User: The target is a carboxymuconolactone decarboxylase-like domain-containing protein from Actinomycetes, with this sequence: MSDRFPLLRPDSLDPEQRSLYKDITAPPRANGPFRILHDDGTLAGPFNALLHAPAIGNAVQQLGAALRFRGTLQDRTRELAICAVAAALDAEYEWYAHSRVARNVGVTDAELDQVRSGAVPPSATECESAALLLTRELIAEAGVSGRIYAQALEQLGHQGITELTVLVGYYRTLAGLLAVADVAVPAEPSALSSGTTER

The starting binder is an antibody Fv: VH: EVKLVESEGGLVQPGSSMKFSCTASGFIFSYYYMAWVRQVPGKGLEWVANIGSSGGSIDYLDSLKSRFIISRDNAKNILYLQMSSLKSEDTATYYCARGNYLGRLHYWGQGTTLTVSS VL: DIVMTQSQKFMSTSVGDRVSVTCKASQNLLFYVAWYQQKPGQSPKALIYSASSRASGVPDRFTGSGSGTDFTLTINNVQSEDLAYFCQQVLTGQLTFGGGTKLEIK

This is the structural model for those sequences.
Amino acid sequence: MSDRFPLLRPDSLDPEQRSLYKDITAPPRANGPFRILHDDGTLAGPFNALLHAPAIGNAVQQLGAALRFRGTLQDRTRELAICAVAAALDAEYEWYAHSRVARNVGVTDAELDQVRSGAVPPSATECESAALLLTRELIAEAGVSGRIYAQALEQLGHQGITELTVLVGYYRTLAGLLAVADVAVPAEPSALSSGTTER
Amino acid sequence: EVKLVESEGGLVQPGSSMKFSCTASGFIFSYYYMAWVRQVPGKGLEWVANIGSSGGSIDYLDSLKSRFIISRDNAKNILYLQMSSLKSEDTATYYCARGNYLGRLHYWGQGTTLTVSS
Amino acid sequence: DIVMTQSQKFMSTSVGDRVSVTCKASQNLLFYVAWYQQKPGQSPKALIYSASSRASGVPDRFTGSGSGTDFTLTINNVQSEDLAYFCQQVLTGQLTFGGGTKLEIK
């Protein structure tokens, strides 16, 4: 078990860390479809790493909140793109978290299977297709072709293109924090982990 | 570390059936699509089948779809390939592979050999 | 089915040479092509994805290029092993491979 980034207890935080902790754990994040807190009040996922650098963590937290809660991308469009980033990076914690958010906004298991493979789901709207195609080119680091840009401009506008581009970079950053900290995905129910040993 | 281990191969007669399994560890199996790829000795790679992470998105090489069935057990982390009405042309090494974004097959098993001979 | 054609099954070359392995698709793939290397007796290894991006740990002597229907894997400073190279389309769920190109090192 890696302990690269000690989990910081809420009662041991300095004032700057405590301020960040409050902002991370506030609504709407507090009632989301995946856990942001362990049972002892320590932060799950990438959020504990942010507490270790609270000035930078504050900026990262604010950007994340803006992208998820104050942006203009439709919920399905945003979550399909996040899942594509998670798939491309093999970022299992991000997949765990955002496949759950995606299902809550109507993305099906069949659509997630398509995104996992890098495909655009046949059921995607034109806006969702444009977002996924732009995301694929951003991930590929091969530049953005004129054709994909024009489709994204038509469907998302300059505001949507900016938000999506920042979103892709933000989730690359979180994947890096999760990797450096060696963060485990929370246990999921299965025959082998259902509370009895059948190994 | 990601590991994919195919079940033991074998020698079978034409017309027989065979089932391969691939046991996965080191990653969350239910998050990934999986593939079977085969290779006839001395020849190139031939994609056989894919299966989506949920088990619902399945693709086969057209020439094999009537005889081969891909399936998965996400509770046990096992990928399967059921092969029926086997022919000498099915003699090959069969690889289990984990699919990544854009269909890249980054993680491969060591392969298991099927020999179909009378 | 998308057909991937590697027209040269064998290419003779020498250590230190620069060679280009080509792959032609039956339809426009944009940049959705991967390249694999296989050494005798081993499982394939991914080299290139998205036509031109090197997979982690792959030396920069391997370069992918092309888009649309014509793709090239360029290998600089060829090394002294018989090796096979395969292209693969990844635009659709049918992950078909080219027939492969084997380098014969003299």

Where does it sit?

Advisor: It covers a mostly helical surface with several exposed acidic residues. Numbering is sequential along each chain, with HC for heavy and LC for light. HC CDR-H1 lies against target Glu92, Trp95 and Tyr96, while CDR-H2 hydrogen-bonds to target Asp113. In CDR-H3, HC Arg98 forms a salt bridge with target Asp90, and HC Tyr101 rests on a largely nonpolar patch. LC CDR-L1 meets target Arg136, Glu137 and Ala140. All structures and binding effects here are computational predictions, with no experimental measurements behind them.

User: Each round edits the best design so far, the template, and is compared with it. What does HC Tyr31Leu do?

Advisor: Predicted binding is greatly reduced. In the template, this CDR-H1 tyrosine packs against target Glu92, Trp95 and Tyr96. With leucine, the complex cannot be modelled reliably, so there are no new contacts to inspect. A broad ring may suit these aromatic neighbours better than a shorter, branched side chain. Tyrosine stays.

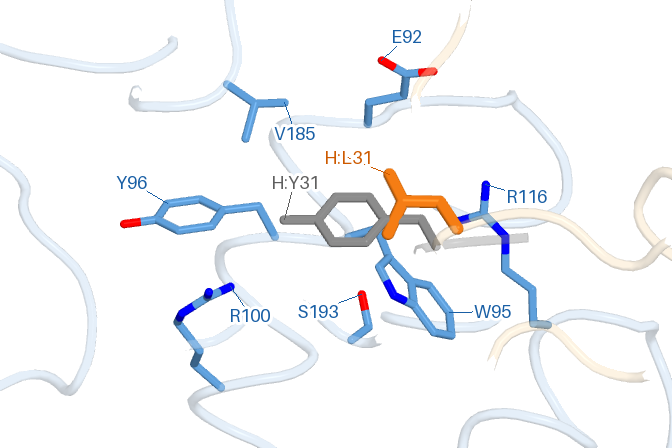
HC Tyr31Leu near target Glu92, Trp95 and Tyr96, with the old side chain gray, the new one orange and target residues blue. In every panel, a dashed line is a polar contact in that particular model; some don't hold up in repeat predictions, and the text doesn't count them.

User: What about HC Leu102Tyr, in CDR-H3?

Advisor: That edit is predicted to be deleterious. Leucine lies against target Gly118 and makes a backbone-to-backbone hydrogen bond with target Ser117. Tyrosine gives up both and packs on target Ala88 instead. HC Tyr101 gains a backbone bond to target Gly118, but HC Asn100 loses its bond to target Asp90. The larger ring seems to shift the loop, and the edit is dropped.

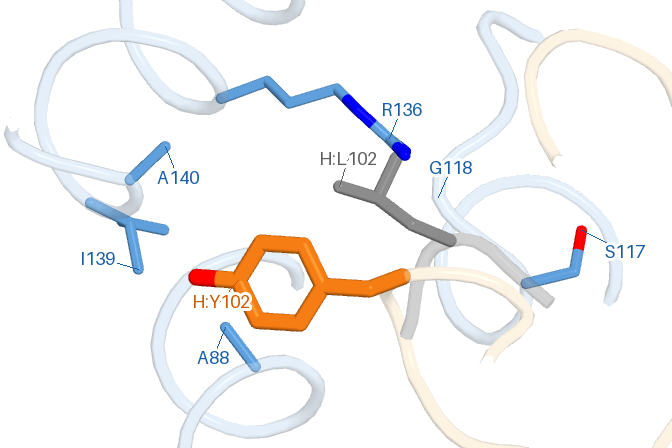
HC Leu102Tyr with target Ala88, Ser117 and Gly118.

User: And HC Tyr32His, back in CDR-H1?

Advisor: The modelled interface deteriorates. Tyrosine packs against target Asp90, Glu92 and Arg116, and hydrogen-bonds to Glu92. Histidine keeps that bond and adds one to Arg116, but of the three it packs only on Arg116. The bond from HC Asn100 to target Asp90 also goes. Extra polar contact apparently fails to make up for the smaller ring, so the template keeps tyrosine.

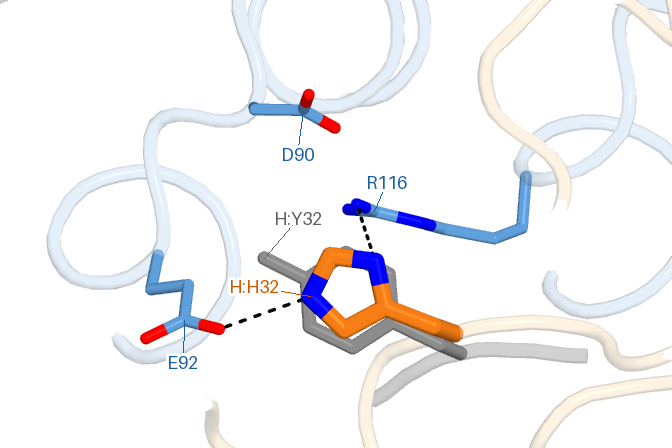
HC Tyr32His among target Asp90, Glu92 and Arg116.

User: How does HC Arg104Leu fare?

Advisor: It is predicted to be strongly deleterious. This CDR-H3 arginine only grazes target Ala88, and leucine makes no consistent contact. The larger changes are elsewhere: HC Asn100 loses its bond to target Asp90, and HC Leu102 comes away from target Ser117 and Gly118, although the LC Val90 backbone gains a bond to target Arg136. Arginine may support the loop's shape, or its charge may suit this acidic surface. It is retained.

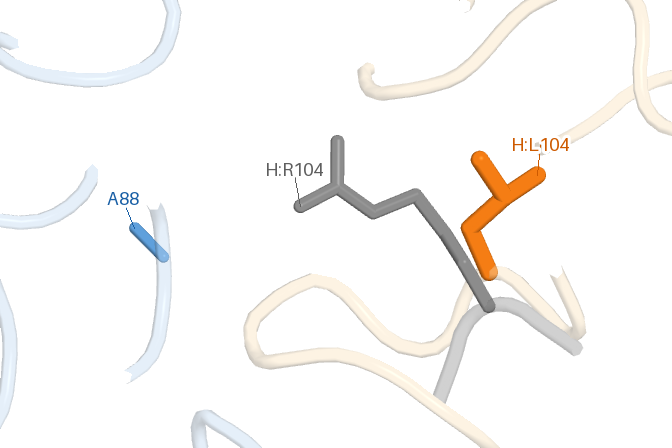
HC Arg104Leu beside target Ala88.

User: What happens with LC Leu30Ser?

Advisor: Predicted binding is improved. The position lies in CDR-L1, at the rim of the interface, where leucine brushes target Arg147 and serine brushes target Glu137. HC Leu102 also gains packing against target Arg136. A small polar residue may suit this charged edge better, though such faint contacts explain little. This design becomes the template.

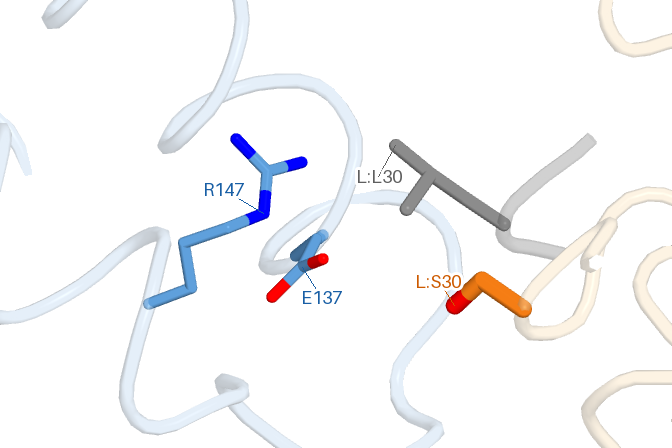
LC Leu30Ser with target Glu137 and Arg147.

User: What comes of HC Gly55Ala + Gly56Ala + Gly99Ile?

Advisor: Together they improve the modelled interface. The CDR-H2 glycines at 55 and 56 lightly touch target Asp113; afterwards only HC Ala56 does. Position 99, in CDR-H3, has no lasting target contact as either residue. Nearby, HC Tyr33 gains packing on target Asp113 and a hydrogen bond to its backbone, while HC Tyr32 stops packing on target Asp90. Replacing glycines restricts backbone freedom and may steady the loops, but no single edit can be credited. All three are carried forward.

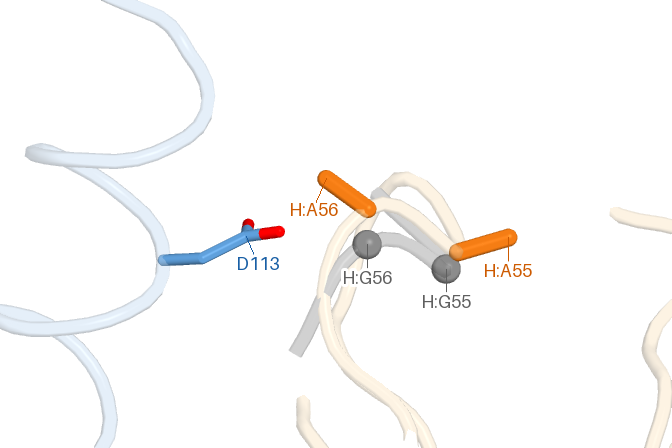
HC Gly55Ala and Gly56Ala near target Asp113.

User: Next door in CDR-H2, what does HC Ser57Tyr do?

Advisor: Predicted binding is reduced. Serine makes only glancing contact with target Asp113, and tyrosine finds no stable partner. The ring adds bulk without engaging the target in this template, though so small a contact change does not fully explain the result. Serine remains.

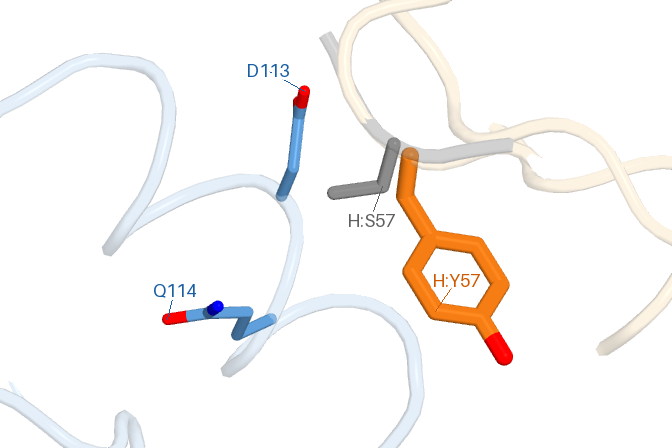
HC Ser57Tyr near target Asp113 and Gln114.

User: And HC Ile28Phe, in CDR-H1?

Advisor: Phenylalanine is predicted to be deleterious there. Both residues pack against target Glu92 and Val185, and both hydrogen-bond to Glu92 through their backbone. The contacts therefore do not account for the difference. The template keeps isoleucine.

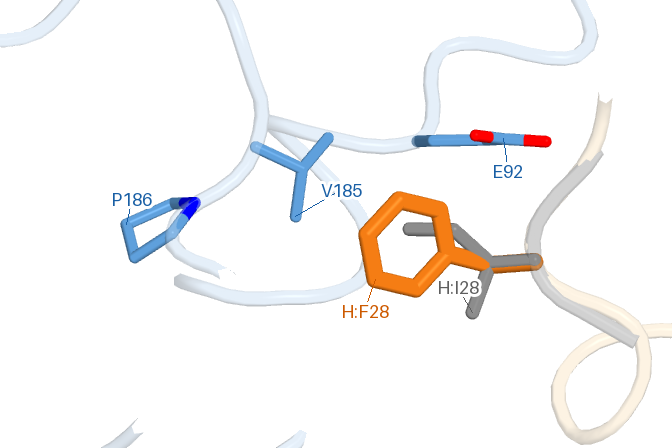
HC Ile28Phe with target Glu92, Val185 and Pro186.

User: What is the effect of HC Tyr31His?

Advisor: The modelled interface deteriorates sharply. Histidine keeps the packing on target Trp95 and the backbone bond to target Arg116 that tyrosine makes in this template. It hydrogen-bonds to target Glu92, but no longer packs on Glu92 or Tyr96. HC Tyr32 gains a bond to target Asp90, while HC Ile28 loses its bond to target Glu92 and HC Tyr33 loses its bond to target Asp113. A smaller, more polar ring seems unable to seat CDR-H1 as tyrosine does, and the edit is discarded.

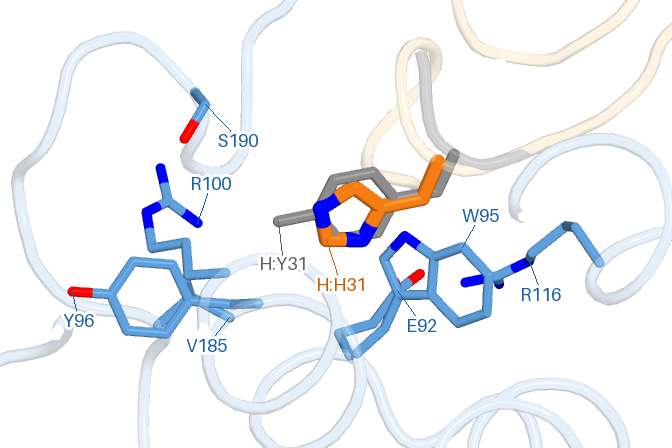
HC Tyr31His near target Glu92, Trp95, Tyr96 and Arg116.

User: How about HC Tyr33Asn, in the same loop?

Advisor: This edit is predicted to be beneficial. Tyrosine packs on target Asp113 and Ser117, whereas asparagine packs on target Arg116, and both hydrogen-bond to the Asp113 backbone. HC Ser54 and Ala56 now also reach target Asp109, with HC Ala56 touching target Ala110 too. The shorter side chain plausibly lets CDR-H2 settle against this helix while preserving the polar contact. Asparagine joins the template.

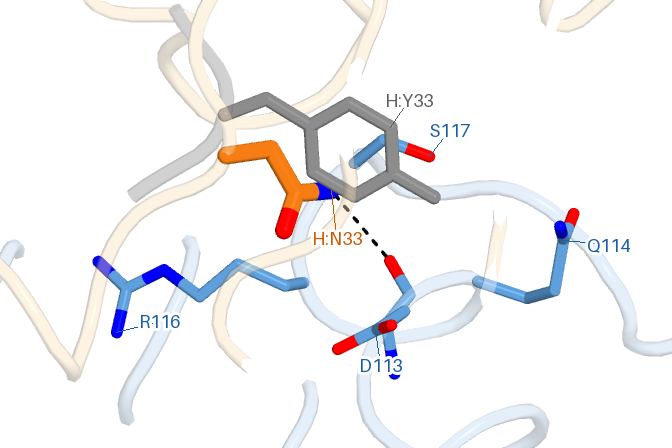
HC Tyr33Asn with target Asp113, Arg116 and Ser117.

User: What does HC Tyr32Lys + Ser57Val + Tyr101Arg give?

Advisor: Predicted binding is severely reduced. In the template, HC Tyr32 engages target Glu92 and Arg116, and HC Ser57 now packs on target Asp113 and bonds to it through its backbone. HC Tyr101 covers target Ala84, Ala87, Ala88, Gly118, Arg136 and Ile139. The edited design has no trustworthy bound arrangement. Placing positive charges near target arginines and on a nonpolar patch could be costly, but the effects cannot be separated. None is kept.

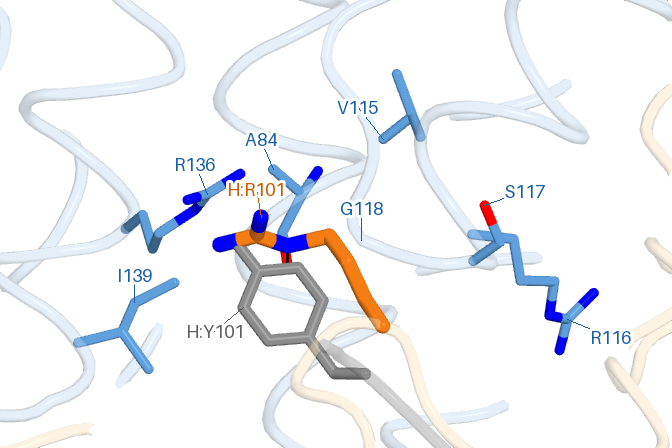
HC Tyr101Arg, one of this round's edits, near target Ala84, Gly118, Arg136 and Ile139.

User: What about HC Tyr31Val?

Advisor: The modelled interface deteriorates. Tyrosine here spans target Glu92, Trp95, Tyr96 and Val185. Valine retains only the Trp95 packing and the backbone bond to target Arg116, and HC Ile28 loses its bond to target Glu92. Leucine, histidine and valine all lack tyrosine's reach, which may be their shared problem, although that does not explain why valine costs less. Tyrosine is kept.

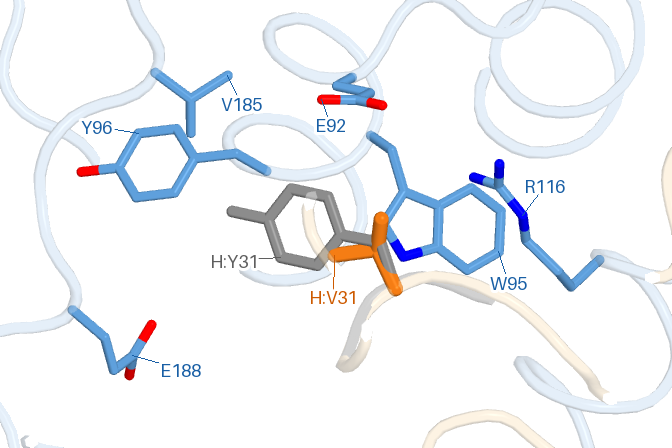
HC Tyr31Val with target Glu92, Trp95, Tyr96 and Val185.

User: And HC Ile28Asn + Tyr32Arg + Tyr101Lys?

Advisor: The combination is predicted to be highly deleterious. It replaces the side chains that pack on target Glu92 and Val185, on Glu92 and Arg116, and on the alanine-rich patch, respectively. No dependable complex emerges, so blame cannot be assigned. As in the previous combination, both tyrosines become positively charged residues, which suggests that charge is no substitute for their packing, even on an acidic target. The template stands.

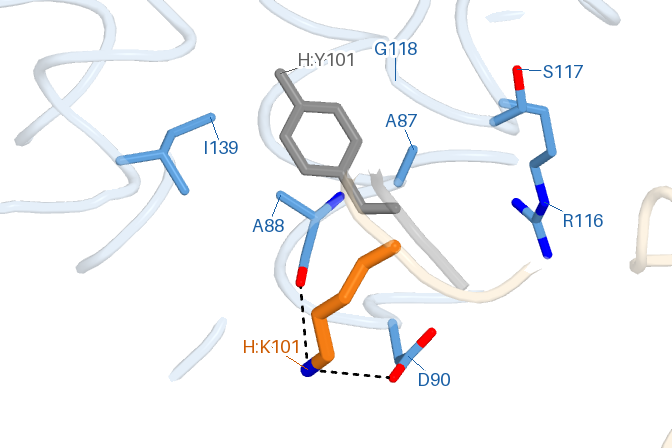
HC Tyr101Lys, one of this round's edits, near target Ala87, Ala88, Gly118 and Ile139.

User: What does HC Ile28His do?

Advisor: Predicted binding is essentially unchanged. Histidine preserves isoleucine's packing on target Glu92 and Val185 and its backbone bond, and adds a side-chain hydrogen bond to Glu92. That bond may only repay the cost of taking polar groups out of water. Since histidine is tolerated, a ring as such cannot explain the phenylalanine result. Isoleucine stays.

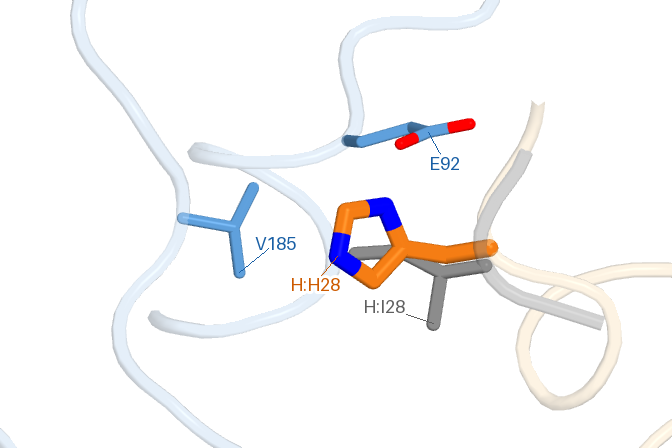
HC Ile28His beside target Glu92 and Val185.

User: How does HC Ser57Tyr fare on the current template?

Advisor: This time it is predicted to be neutral. Like serine, tyrosine packs on target Asp113 and bonds to it through its backbone, and it also reaches target Gln114. The template has acquired HC Tyr33Asn since the earlier round, and the resulting fit of CDR-H2 may give the ring somewhere to rest. With no clear gain, serine is retained.

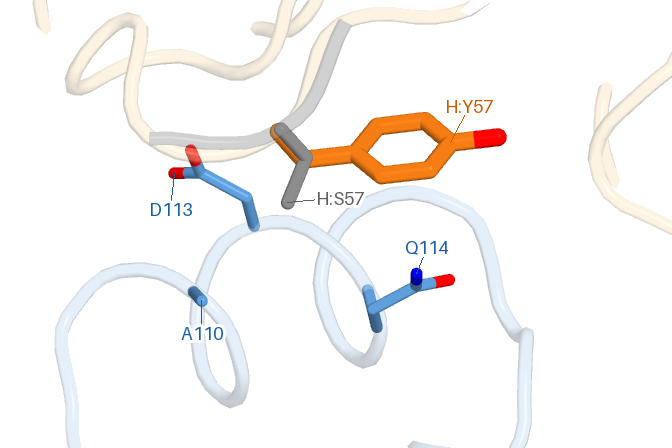
HC Ser57Tyr with target Ala110, Asp113 and Gln114.

User: Which design is best overall?

Advisor: The best carries HC Tyr33Asn + Gly55Ala + Gly56Ala + Gly99Ile and LC Leu30Ser. Its predicted binding is greatly improved over the start, and its interface is modelled with confidence.

Its sequence is: VH: EVKLVESEGGLVQPGSSMKFSCTASGFIFSYYNMAWVRQVPGKGLEWVANIGSSAASIDYLDSLKSRFIISRDNAKNILYLQMSSLKSEDTATYYCARINYLGRLHYWGQGTTLTVSS VL: DIVMTQSQKFMSTSVGDRVSVTCKASQNLSFYVAWYQQKPGQSPKALIYSASSRASGVPDRFTGSGSGTDFTLTINNVQSEDLAYFCQQVLTGQLTFGGGTKLEIK

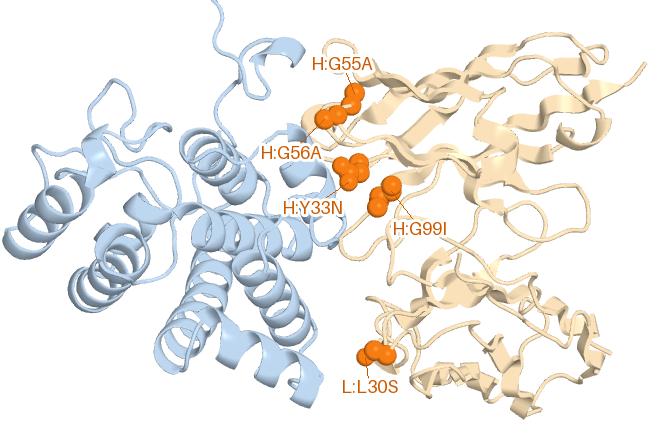
The final complex, with the target pale blue, the binder pale orange and side chains that differ from the start as orange spheres.

User: What does this target want from a binder?

Advisor: The predictions favor tyrosine at HC 31, against target Trp95 and Tyr96, and at HC 32, against target Glu92 and Arg116. HC 28 takes isoleucine or histidine beside target Val185. Compact asparagine at HC 33 accompanies a close fit of CDR-H2, where HC Ser53, Ser54, Ala56 and Ser57 hydrogen-bond to target Asp113. Alanines at HC 55 and 56 and isoleucine at HC 99 are supported only as a group.

In CDR-H3, the favored design pairs HC Arg98 with target Asp90, lays HC Tyr101 on the nonpolar patch, and bonds the backbones of HC Leu102 and Gly103 to target Ser117. LC Phe31 and Tyr32 cover target Arg136, Glu137 and Ala140, with serine preferred over leucine at LC 30. HC Arg98, LC Phe31 and LC Tyr32 are never edited, so their roles rest on contacts alone.

The predictions argue against shrinking HC Tyr31 or Tyr32, making HC 32 and 101 positively charged together, and placing phenylalanine at HC 28 or tyrosine at HC 102. They also favor keeping HC Arg104, despite its minimal contact with the target.